Designing a nanobody against acyl carrier protein

The target is a bacterial acyl carrier protein.

Target sequence: MTKEELEEWIVQRVARELSVPPDHIDVSIPLAGLGLDSAQAVALTGELEDLLKRRISPTVVYEHPTISRLAAHLAAVEEPEPGR

Starting nanobody: QVQLVESGGGLVQAGGSLKVSCAASGRTSGIIETAWFRQAPGKEREFVSGINWSGKTNYADSVKGRFTISRDNTKNTVSLQMDSLKPEDTAVYYCAAIVNTAEDPDDKDYDTYWGQGTQVTVSS

Structure prediction before any mutation:
Amino acid sequence: MTKEELEEWIVQRVARELSVPPDHIDVSIPLAGLGLDSAQAVALTGELEDLLKRRISPTVVYEHPTISRLAAHLAAVEEPEPGR
Amino acid sequence: QVQLVESGGGLVQAGGSLKVSCAASGRTSGIIETAWFRQAPGKEREFVSGINWSGKTNYADSVKGRFTISRDNTKNTVSLQMDSLKPEDTAVYYCAAIVNTAEDPDDKDYDTYWGQGTQVTVSS
């Protein structure tokens, strides 16, 4: 999926969780600042694993905490680079 | 900008209690969430508990009812009280904080800071 497709998917998912319209979701604000707690953010990584059919570390939402940065990271790499 | 230092780890018998603390220093006013993760040898780091800017708390299912997260804003400290400890709770416990580091309120410059960890060992 492209960054834009992932970003839209995450926006829709977060909007449903928070019961707000998707256009109220600012992709440049961390999930915590949008009102998701840590458990909801980690659960999102599990749903992204199912969507993308690959393992995703639960720390990724802390390493790339905004929707825009998370989507960019997930779109850029299908597998982790060795030696990073 | 922000430094996190965990403390309070140690060795405890199964069924016992321990309190770990995460002290934040530097530009702590930008912290919007603090969470505890843990990592046992050979396992992935896993979420334990979090507390956000509004004081809302959350817990992994494996620790609900046994662990309590709390925050002291006057000391910039987030603590995790761990009761009824089990050998499977043995891990290095890490705190992490999501921080807005921008000086201009219209800028969005978020970073995540991690502590170095504190070892908790639960023997049976």

Every structure here is a computed model of target and binder together, and every outcome is a prediction from those models, not a measurement.

Round 1. Problem: The starting binder has no reliable pose, so the contacts of its CDR3 residue Y110 (numbering runs sequentially along each chain) are unknown. Would you expect Y110->F to loosen its hold on the target? Solution: No, the predicted hold is about the same. Removing the hydroxyl leaves the pose just as uncertain, and the starting sequence remains the working design.

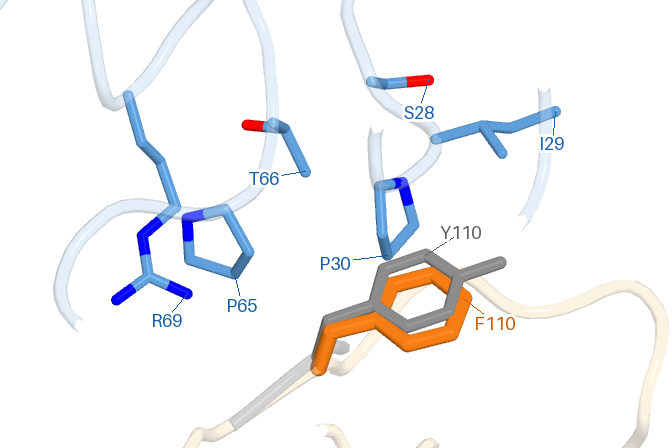
Y110->F is shown near target P30 and R69, with the old side chain gray, the new one orange and target residues blue. These views use one predicted model apiece and draw its polar contacts as dashes; only those that persist from model to model count as bonds in the text.

Round 2. Problem: Binder E33, in CDR1, likewise has no trustworthy contacts. Is E33->D harmful or helpful? Solution: Helpful, the models suggest, and the swap is kept. A definite pose emerges, with D33 lying against target A32 and Y62 and hydrogen bonding to target S38 and Y62. The charge is unchanged, so the shorter side chain probably positions its carboxylate better between the two hydroxyls.

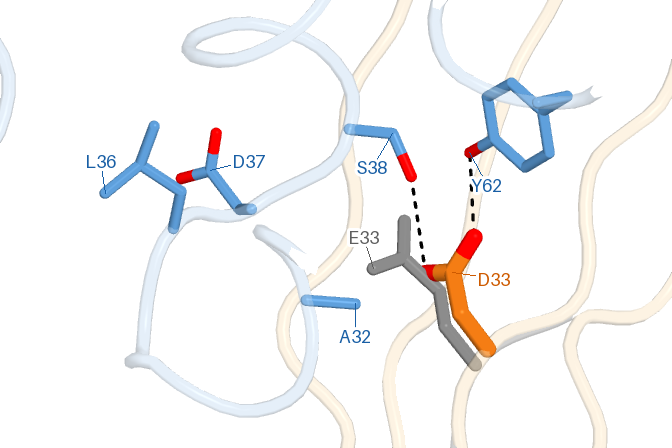
E33->D is shown with target A32, S38 and Y62.

Round 3. Problem: Binder N58, in CDR2, rests against target D37, S38 and A39. If N58->S went in, would the complex be more or less stable? Solution: More stable, by prediction, and the swap is carried forward. S58 still touches D37 and A39 and now hydrogen bonds to the backbone of S38 and A39, while binder F47 moves from target P58 to A39. A short hydroxyl side chain likely fits this backbone better than an amide.

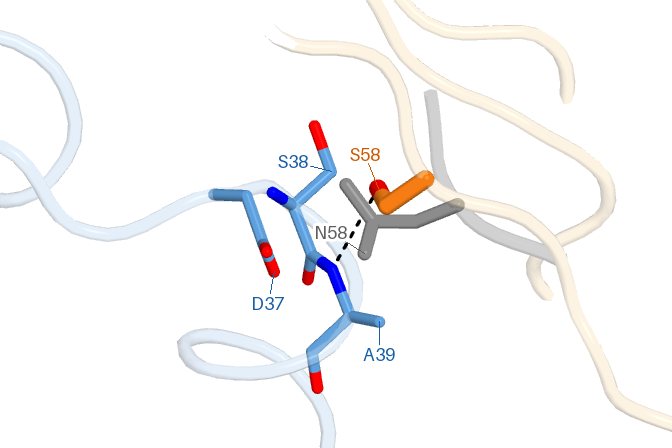
N58->S is shown beside target D37, S38 and A39.

Round 4. Problem: Binder I51, in CDR2, only grazes target S38. Classify the effect of I51->K on binding as increased, decreased or unchanged. Solution: Decreased, in the prediction, so I51 stays. Lysine has equally little contact, and binder D33 loses its hydrogen bond to S38. Isoleucine may support the nanobody's own fold here, where a charge could disturb the neighboring binding residues.

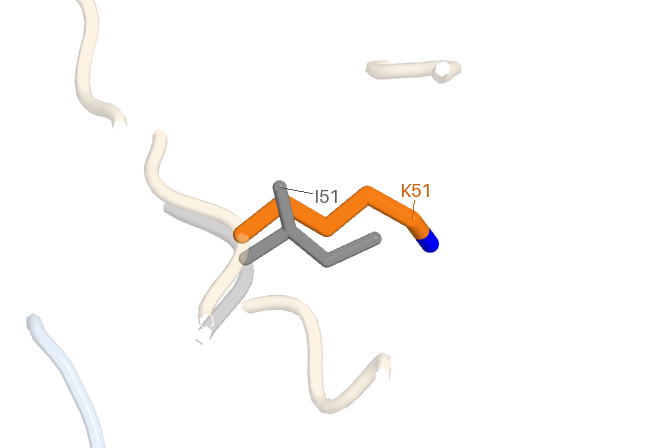
I51->K is shown with no target residue near enough to draw.

Round 5. Problem: In CDR3, Y110 lies against target I29 and P30 and makes a backbone hydrogen bond to target R69. Binder T112 touches target Y62 and bonds to its backbone. Does Y110->Q with T112->W make the binder stickier? Solution: No, it is predicted to be far less sticky, and both are dropped. Q110 has no lasting contact, while W112 covers target Y62, E63 and P65. Binder D111 gains a salt bridge to R69, but binder S58 loses its bond to target S38. Either the lost ring or the added bulk could be unsettling the interface.

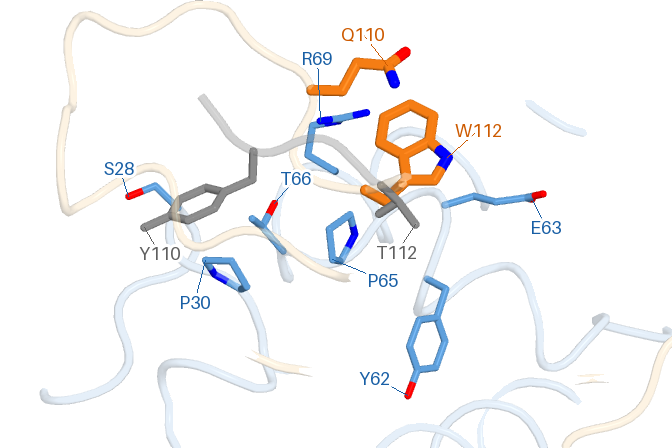
Y110->Q and T112->W are shown with target P30, Y62, E63, P65 and R69.

Round 6. Problem: Binder D33 bonds to target S38 and Y62, and G50, in CDR2, just brushes S38. Would a variant with D33->N and G50->T be a stronger or weaker candidate? Solution: Much weaker, the models indicate, and it is set aside. No reliable pose remains. Removing the charge may weaken the hydrogen bonds, or threonine may crowd S38; this round cannot separate the two.

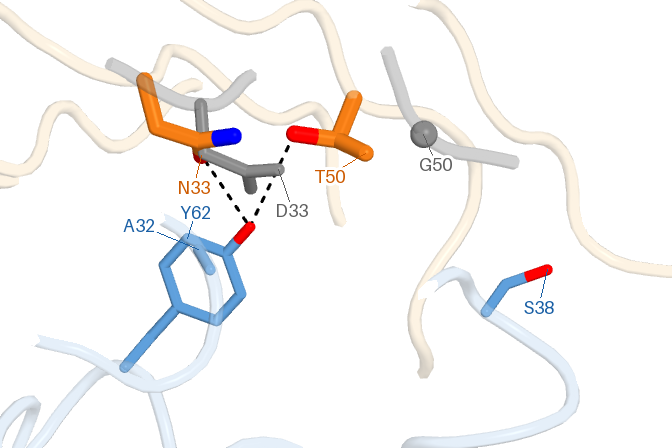
D33->N and G50->T are shown with target A32, S38 and Y62.

Round 7. Problem: Binder K108, in CDR3, forms a salt bridge with target D26 and touches target S28 and I29. Would you expect K108->Q to loosen the hold? Solution: No, the computed hold is essentially unchanged, and the working design keeps K108. Glutamine touches S28 and hydrogen bonds to it, which may offset the lost salt bridge.

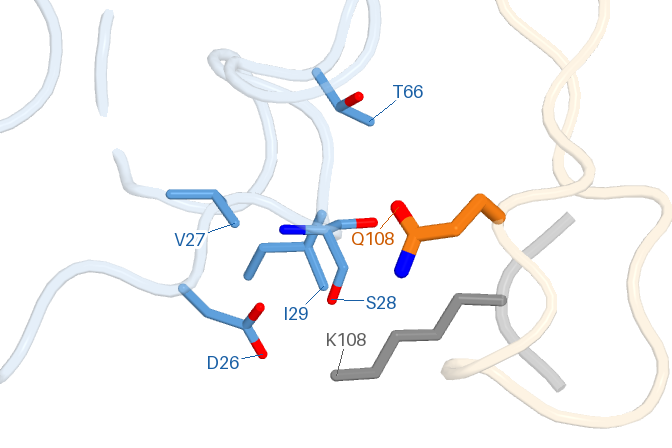
K108->Q is shown near target D26, S28 and I29.

Round 8. Problem: Binder N52, in CDR2, skims target A32 and L36, while binder Y110 meets target I29, P30 and R69. Is N52->T with Y110->S harmful or helpful? Solution: Harmful, by prediction, so neither is kept. T52 reaches target D37, but S110 only grazes target P65. Binder W53 loses its bond to the backbone of A32, binder K56 its salt bridge to D37, and binder I98 its contact with P30. Losing the ring plausibly matters, though T52 may also disturb its loop.

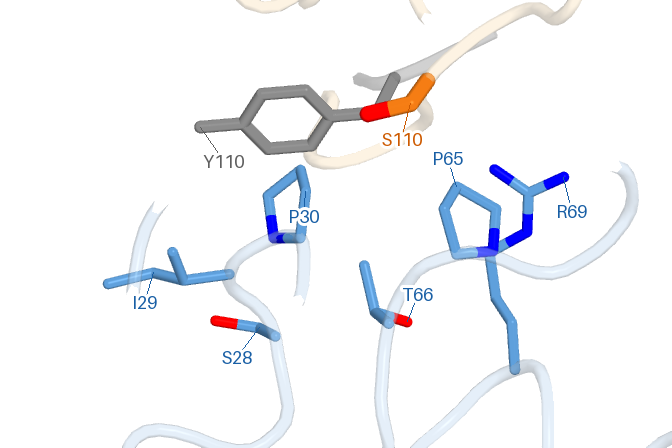
Y110->S is shown with target I29, P30, P65 and R69.

Round 9. Problem: Binder I98, in CDR3, nestles among target P30, Y62 and P65. If I98->F went in, would the complex be more or less stable? Solution: Far less stable, as modelled, so I98 stays. The binder no longer settles into a dependable pose. Both side chains are hydrophobic, which suggests that the rigid ring is too large or the wrong shape for this space.

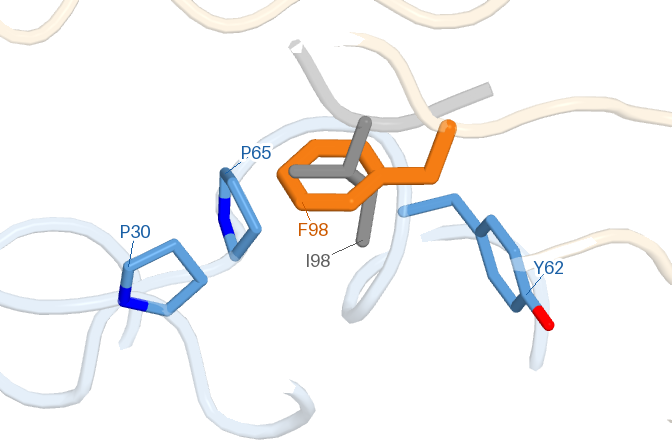
I98->F is shown among target P30, Y62 and P65.

Round 10. Problem: Binder A35 (CDR1) touches target Y62, which A96 (CDR3) only brushes, and binder K108 pairs with target D26. Classify the joint effect of A35->Y, A96->F and K108->L on binding as increased, decreased or unchanged. Solution: Sharply decreased, in the prediction, and all are discarded. The pose becomes uncertain. Two new rings probably overcrowd Y62, although no swap here is tested alone.

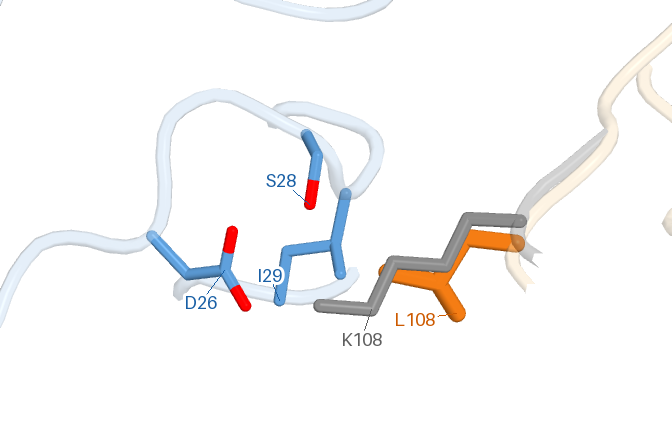
K108->L is shown beside target D26, S28 and I29.

Round 11. Problem: Binder K108 and Y110 together cover target D26, S28, I29, P30 and R69. Does K108->A with Y110->N make the binder stickier? Solution: No, it is expected to be less sticky, and the working design stands. The pose shifts: A108 makes a backbone hydrogen bond to R69, N110 has no lasting contact, and binder W53 loses its bond to target A32. As in rounds 5 and 8, the missing ring is a suspect, but it is never the only change.

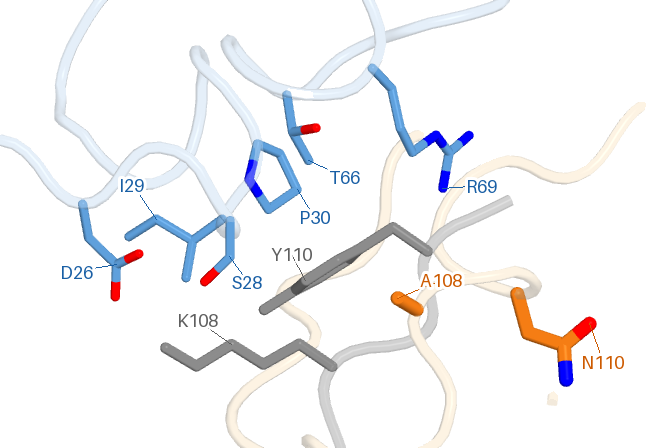
K108->A and Y110->N are shown with target D26, I29, P30 and R69.

Round 12. Problem: Binder T112 touches target Y62 and bonds to its backbone. Would the T112->N variant be a stronger or weaker candidate? Solution: Neither; it is predicted to be about equivalent, so T112 stays. Asparagine touches target Y62 and E63 without the backbone bond, and binder F37 gains contact with target P58. The gains and the loss seem to cancel.

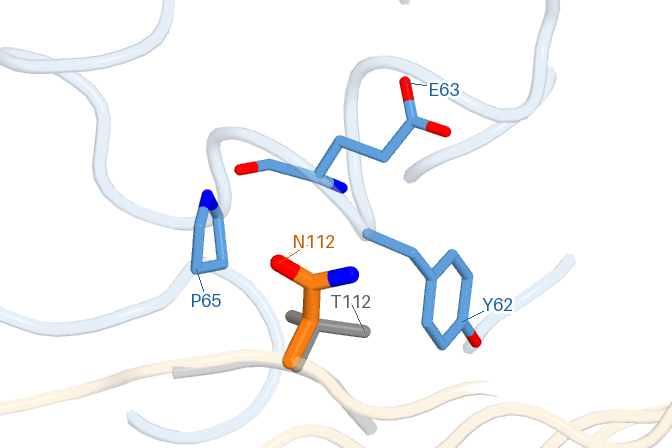
T112->N is shown with target Y62, E63 and P65.

Round 13. Problem: Binder K56, in CDR2, forms a salt bridge with target D37, and D111, in CDR3, scarcely reaches target R69. Would you expect K56->R with D111->G to loosen the hold? Solution: No, the predicted hold tightens, and both swaps are kept. R56 preserves the salt bridge and adds a hydrogen bond to the backbone of target G35, while G111 makes no stable contact. Arginine's extra hydrogen bond donors may help, or glycine may let CDR3 relax.

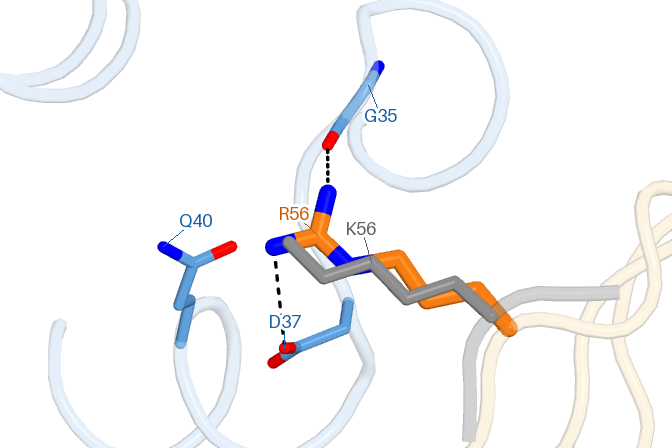
K56->R is shown with target G35, D37 and Q40.

Round 14. Problem: Binder D106, in CDR3, has no lasting contact with the target. Is D106->G harmful or helpful? Solution: Neither, the models suggest, and D106 stays. Glycine does not engage the target either, so this side chain probably contributes little to the interface.

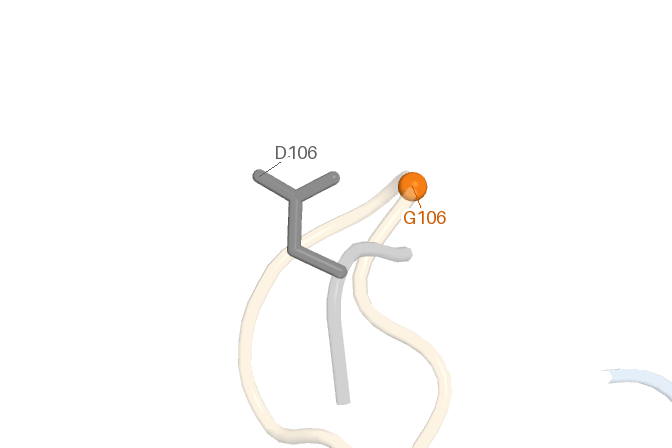
D106->G is shown with the old binder laid onto the new pose and no target residue near enough to draw.

Round 15. Problem: Binder G50 just brushes target S38. If G50->Q went in, would the complex be more or less stable? Solution: Much less stable, by prediction, so glycine stays. Q50 presses against S38 and bonds to its side chain and backbone, but binder S58 loses its own bond to that backbone and its contact with target D37. Glutamine seems to displace a better arrangement, so new hydrogen bonds need not mean a gain.

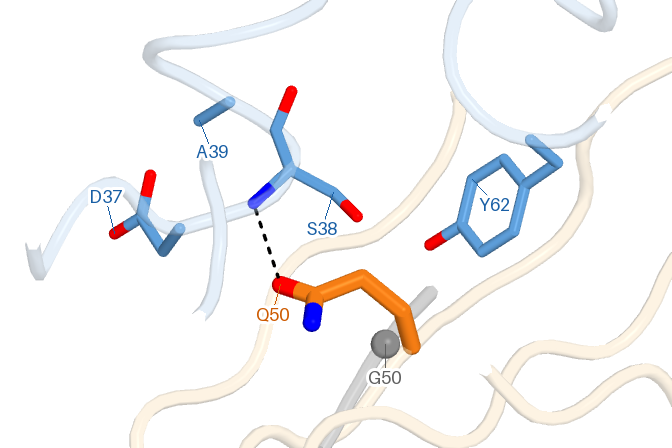
G50->Q is shown with target D37, S38 and A39.

Round 16. Problem: Binder R56 engages target G35 and D37, and binder S58 bonds to the backbone of target S38 and A39. Classify the effect of R56->S with S58->R on binding as increased, decreased or unchanged. Solution: Greatly decreased, as computed, and the pair is rejected. S56 loses touch with the target, and R58 merely lies against D37 without a salt bridge or backbone bonds. Net charge is the same, so placement appears to be what counts.

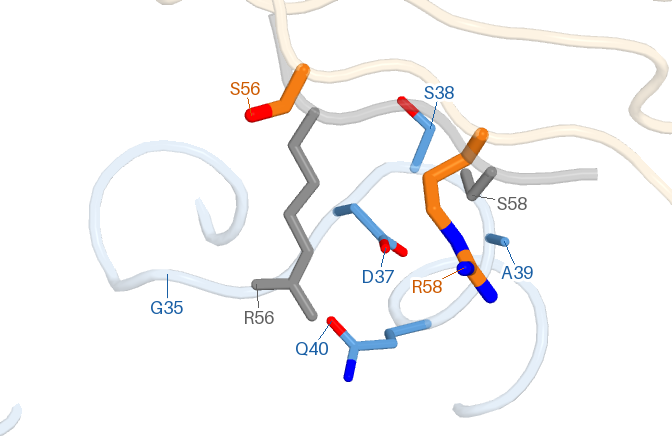
R56->S and S58->R are shown with target G35, D37, S38 and A39.

Round 17. Problem: Binder S29, in CDR1, has no stable contact, binder K108 now touches and bonds to target S28, and binder T112 bonds to the backbone of target Y62. Do S29->F, K108->Q and T112->N together make the binder stickier? Solution: Yes, stickier in the prediction, and all three are kept. F29 stays off the target, Q108 bonds to S28, and N112 retains the backbone bond while reaching target E63. Binder I32 and A96 gain contact with target A32 and Y62, respectively. The swaps at 108 and 112 were each neutral earlier, so an indirect effect of F29 or the combination may be responsible.

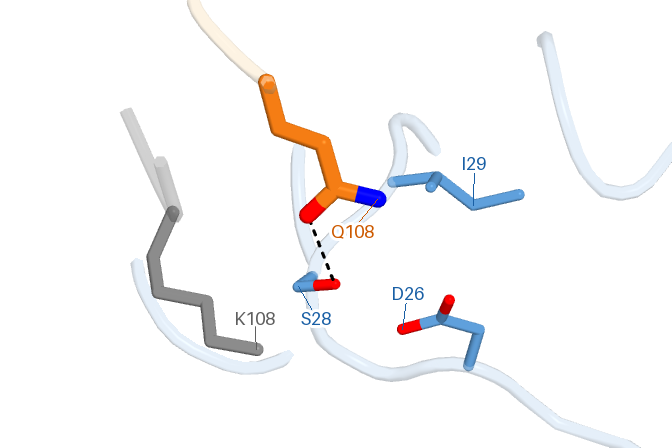
K108->Q is shown near target D26, S28 and I29, with the old binder laid onto the new pose.

Round 18. Problem: Binder Y110 meets target P30 and R69, and binder N112 meets target Y62 and E63. Would a variant with Y110->F and N112->T be a stronger or weaker candidate? Solution: Weaker, the models indicate, so neither swap is kept. F110 preserves the tyrosine's contacts, but T112 misses E63, and binder I32 and A96 lose their new contacts. Looser packing is a plausible cause, though neither swap can be singled out.

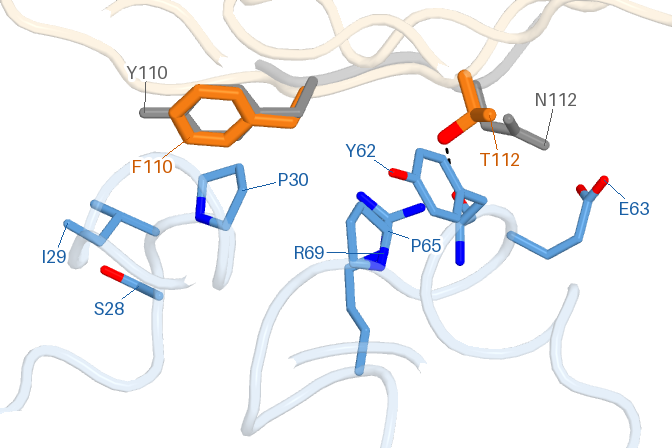
Y110->F and N112->T are shown with target P30, Y62, E63 and R69.

The best design overall is the working design from round 17, carrying S29->F, E33->D, K56->R, N58->S, K108->Q, D111->G and T112->N. It is predicted to bind far better than the start, and its interface is modelled with confidence.

Final sequence: QVQLVESGGGLVQAGGSLKVSCAASGRTFGIIDTAWFRQAPGKEREFVSGINWSGRTSYADSVKGRFTISRDNTKNTVSLQMDSLKPEDTAVYYCAAIVNTAEDPDDQDYGNYWGQGTQVTVSS

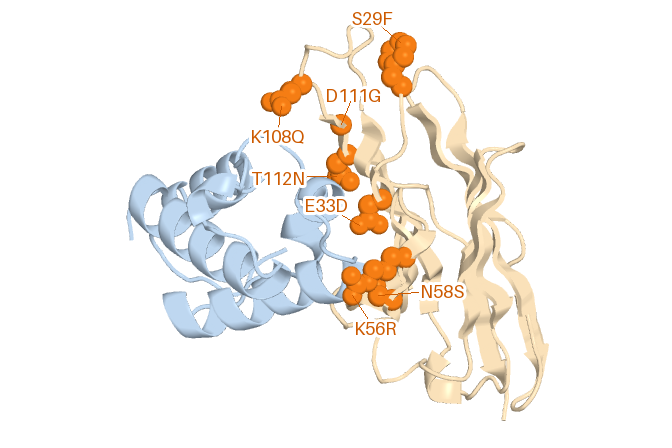
The final complex is shown with the target pale blue, the binder pale orange and side chains that differ from the start as orange spheres.

The predictions favor a binder that surrounds target Y62 without crowding it: aspartate at binder position 33 bonding to target S38 and Y62, alanines at 35 and 96, isoleucine at 98 and a modest polar residue such as asparagine at 112. Along target D37 to A39, they favor a positive side chain at binder position 56, serine at 58 and glycine at 50. Binder Y110 covers target P30, and binder W53 bonds to the backbone of target A32. The framework contributes too, with F37, R45 and W114 against target T59, F47 against target A39 and V42, and E44 paired with target R55.

The models tolerate glycine at binder position 106 and either lysine or glutamine at 108. They disfavor lysine at 51, glutamine at 50, phenylalanine at 98 and moving the arginine from 56 to 58. On the evidence of combined swaps only, they also disfavor rings at 35 and 96 and removing the ring at 110.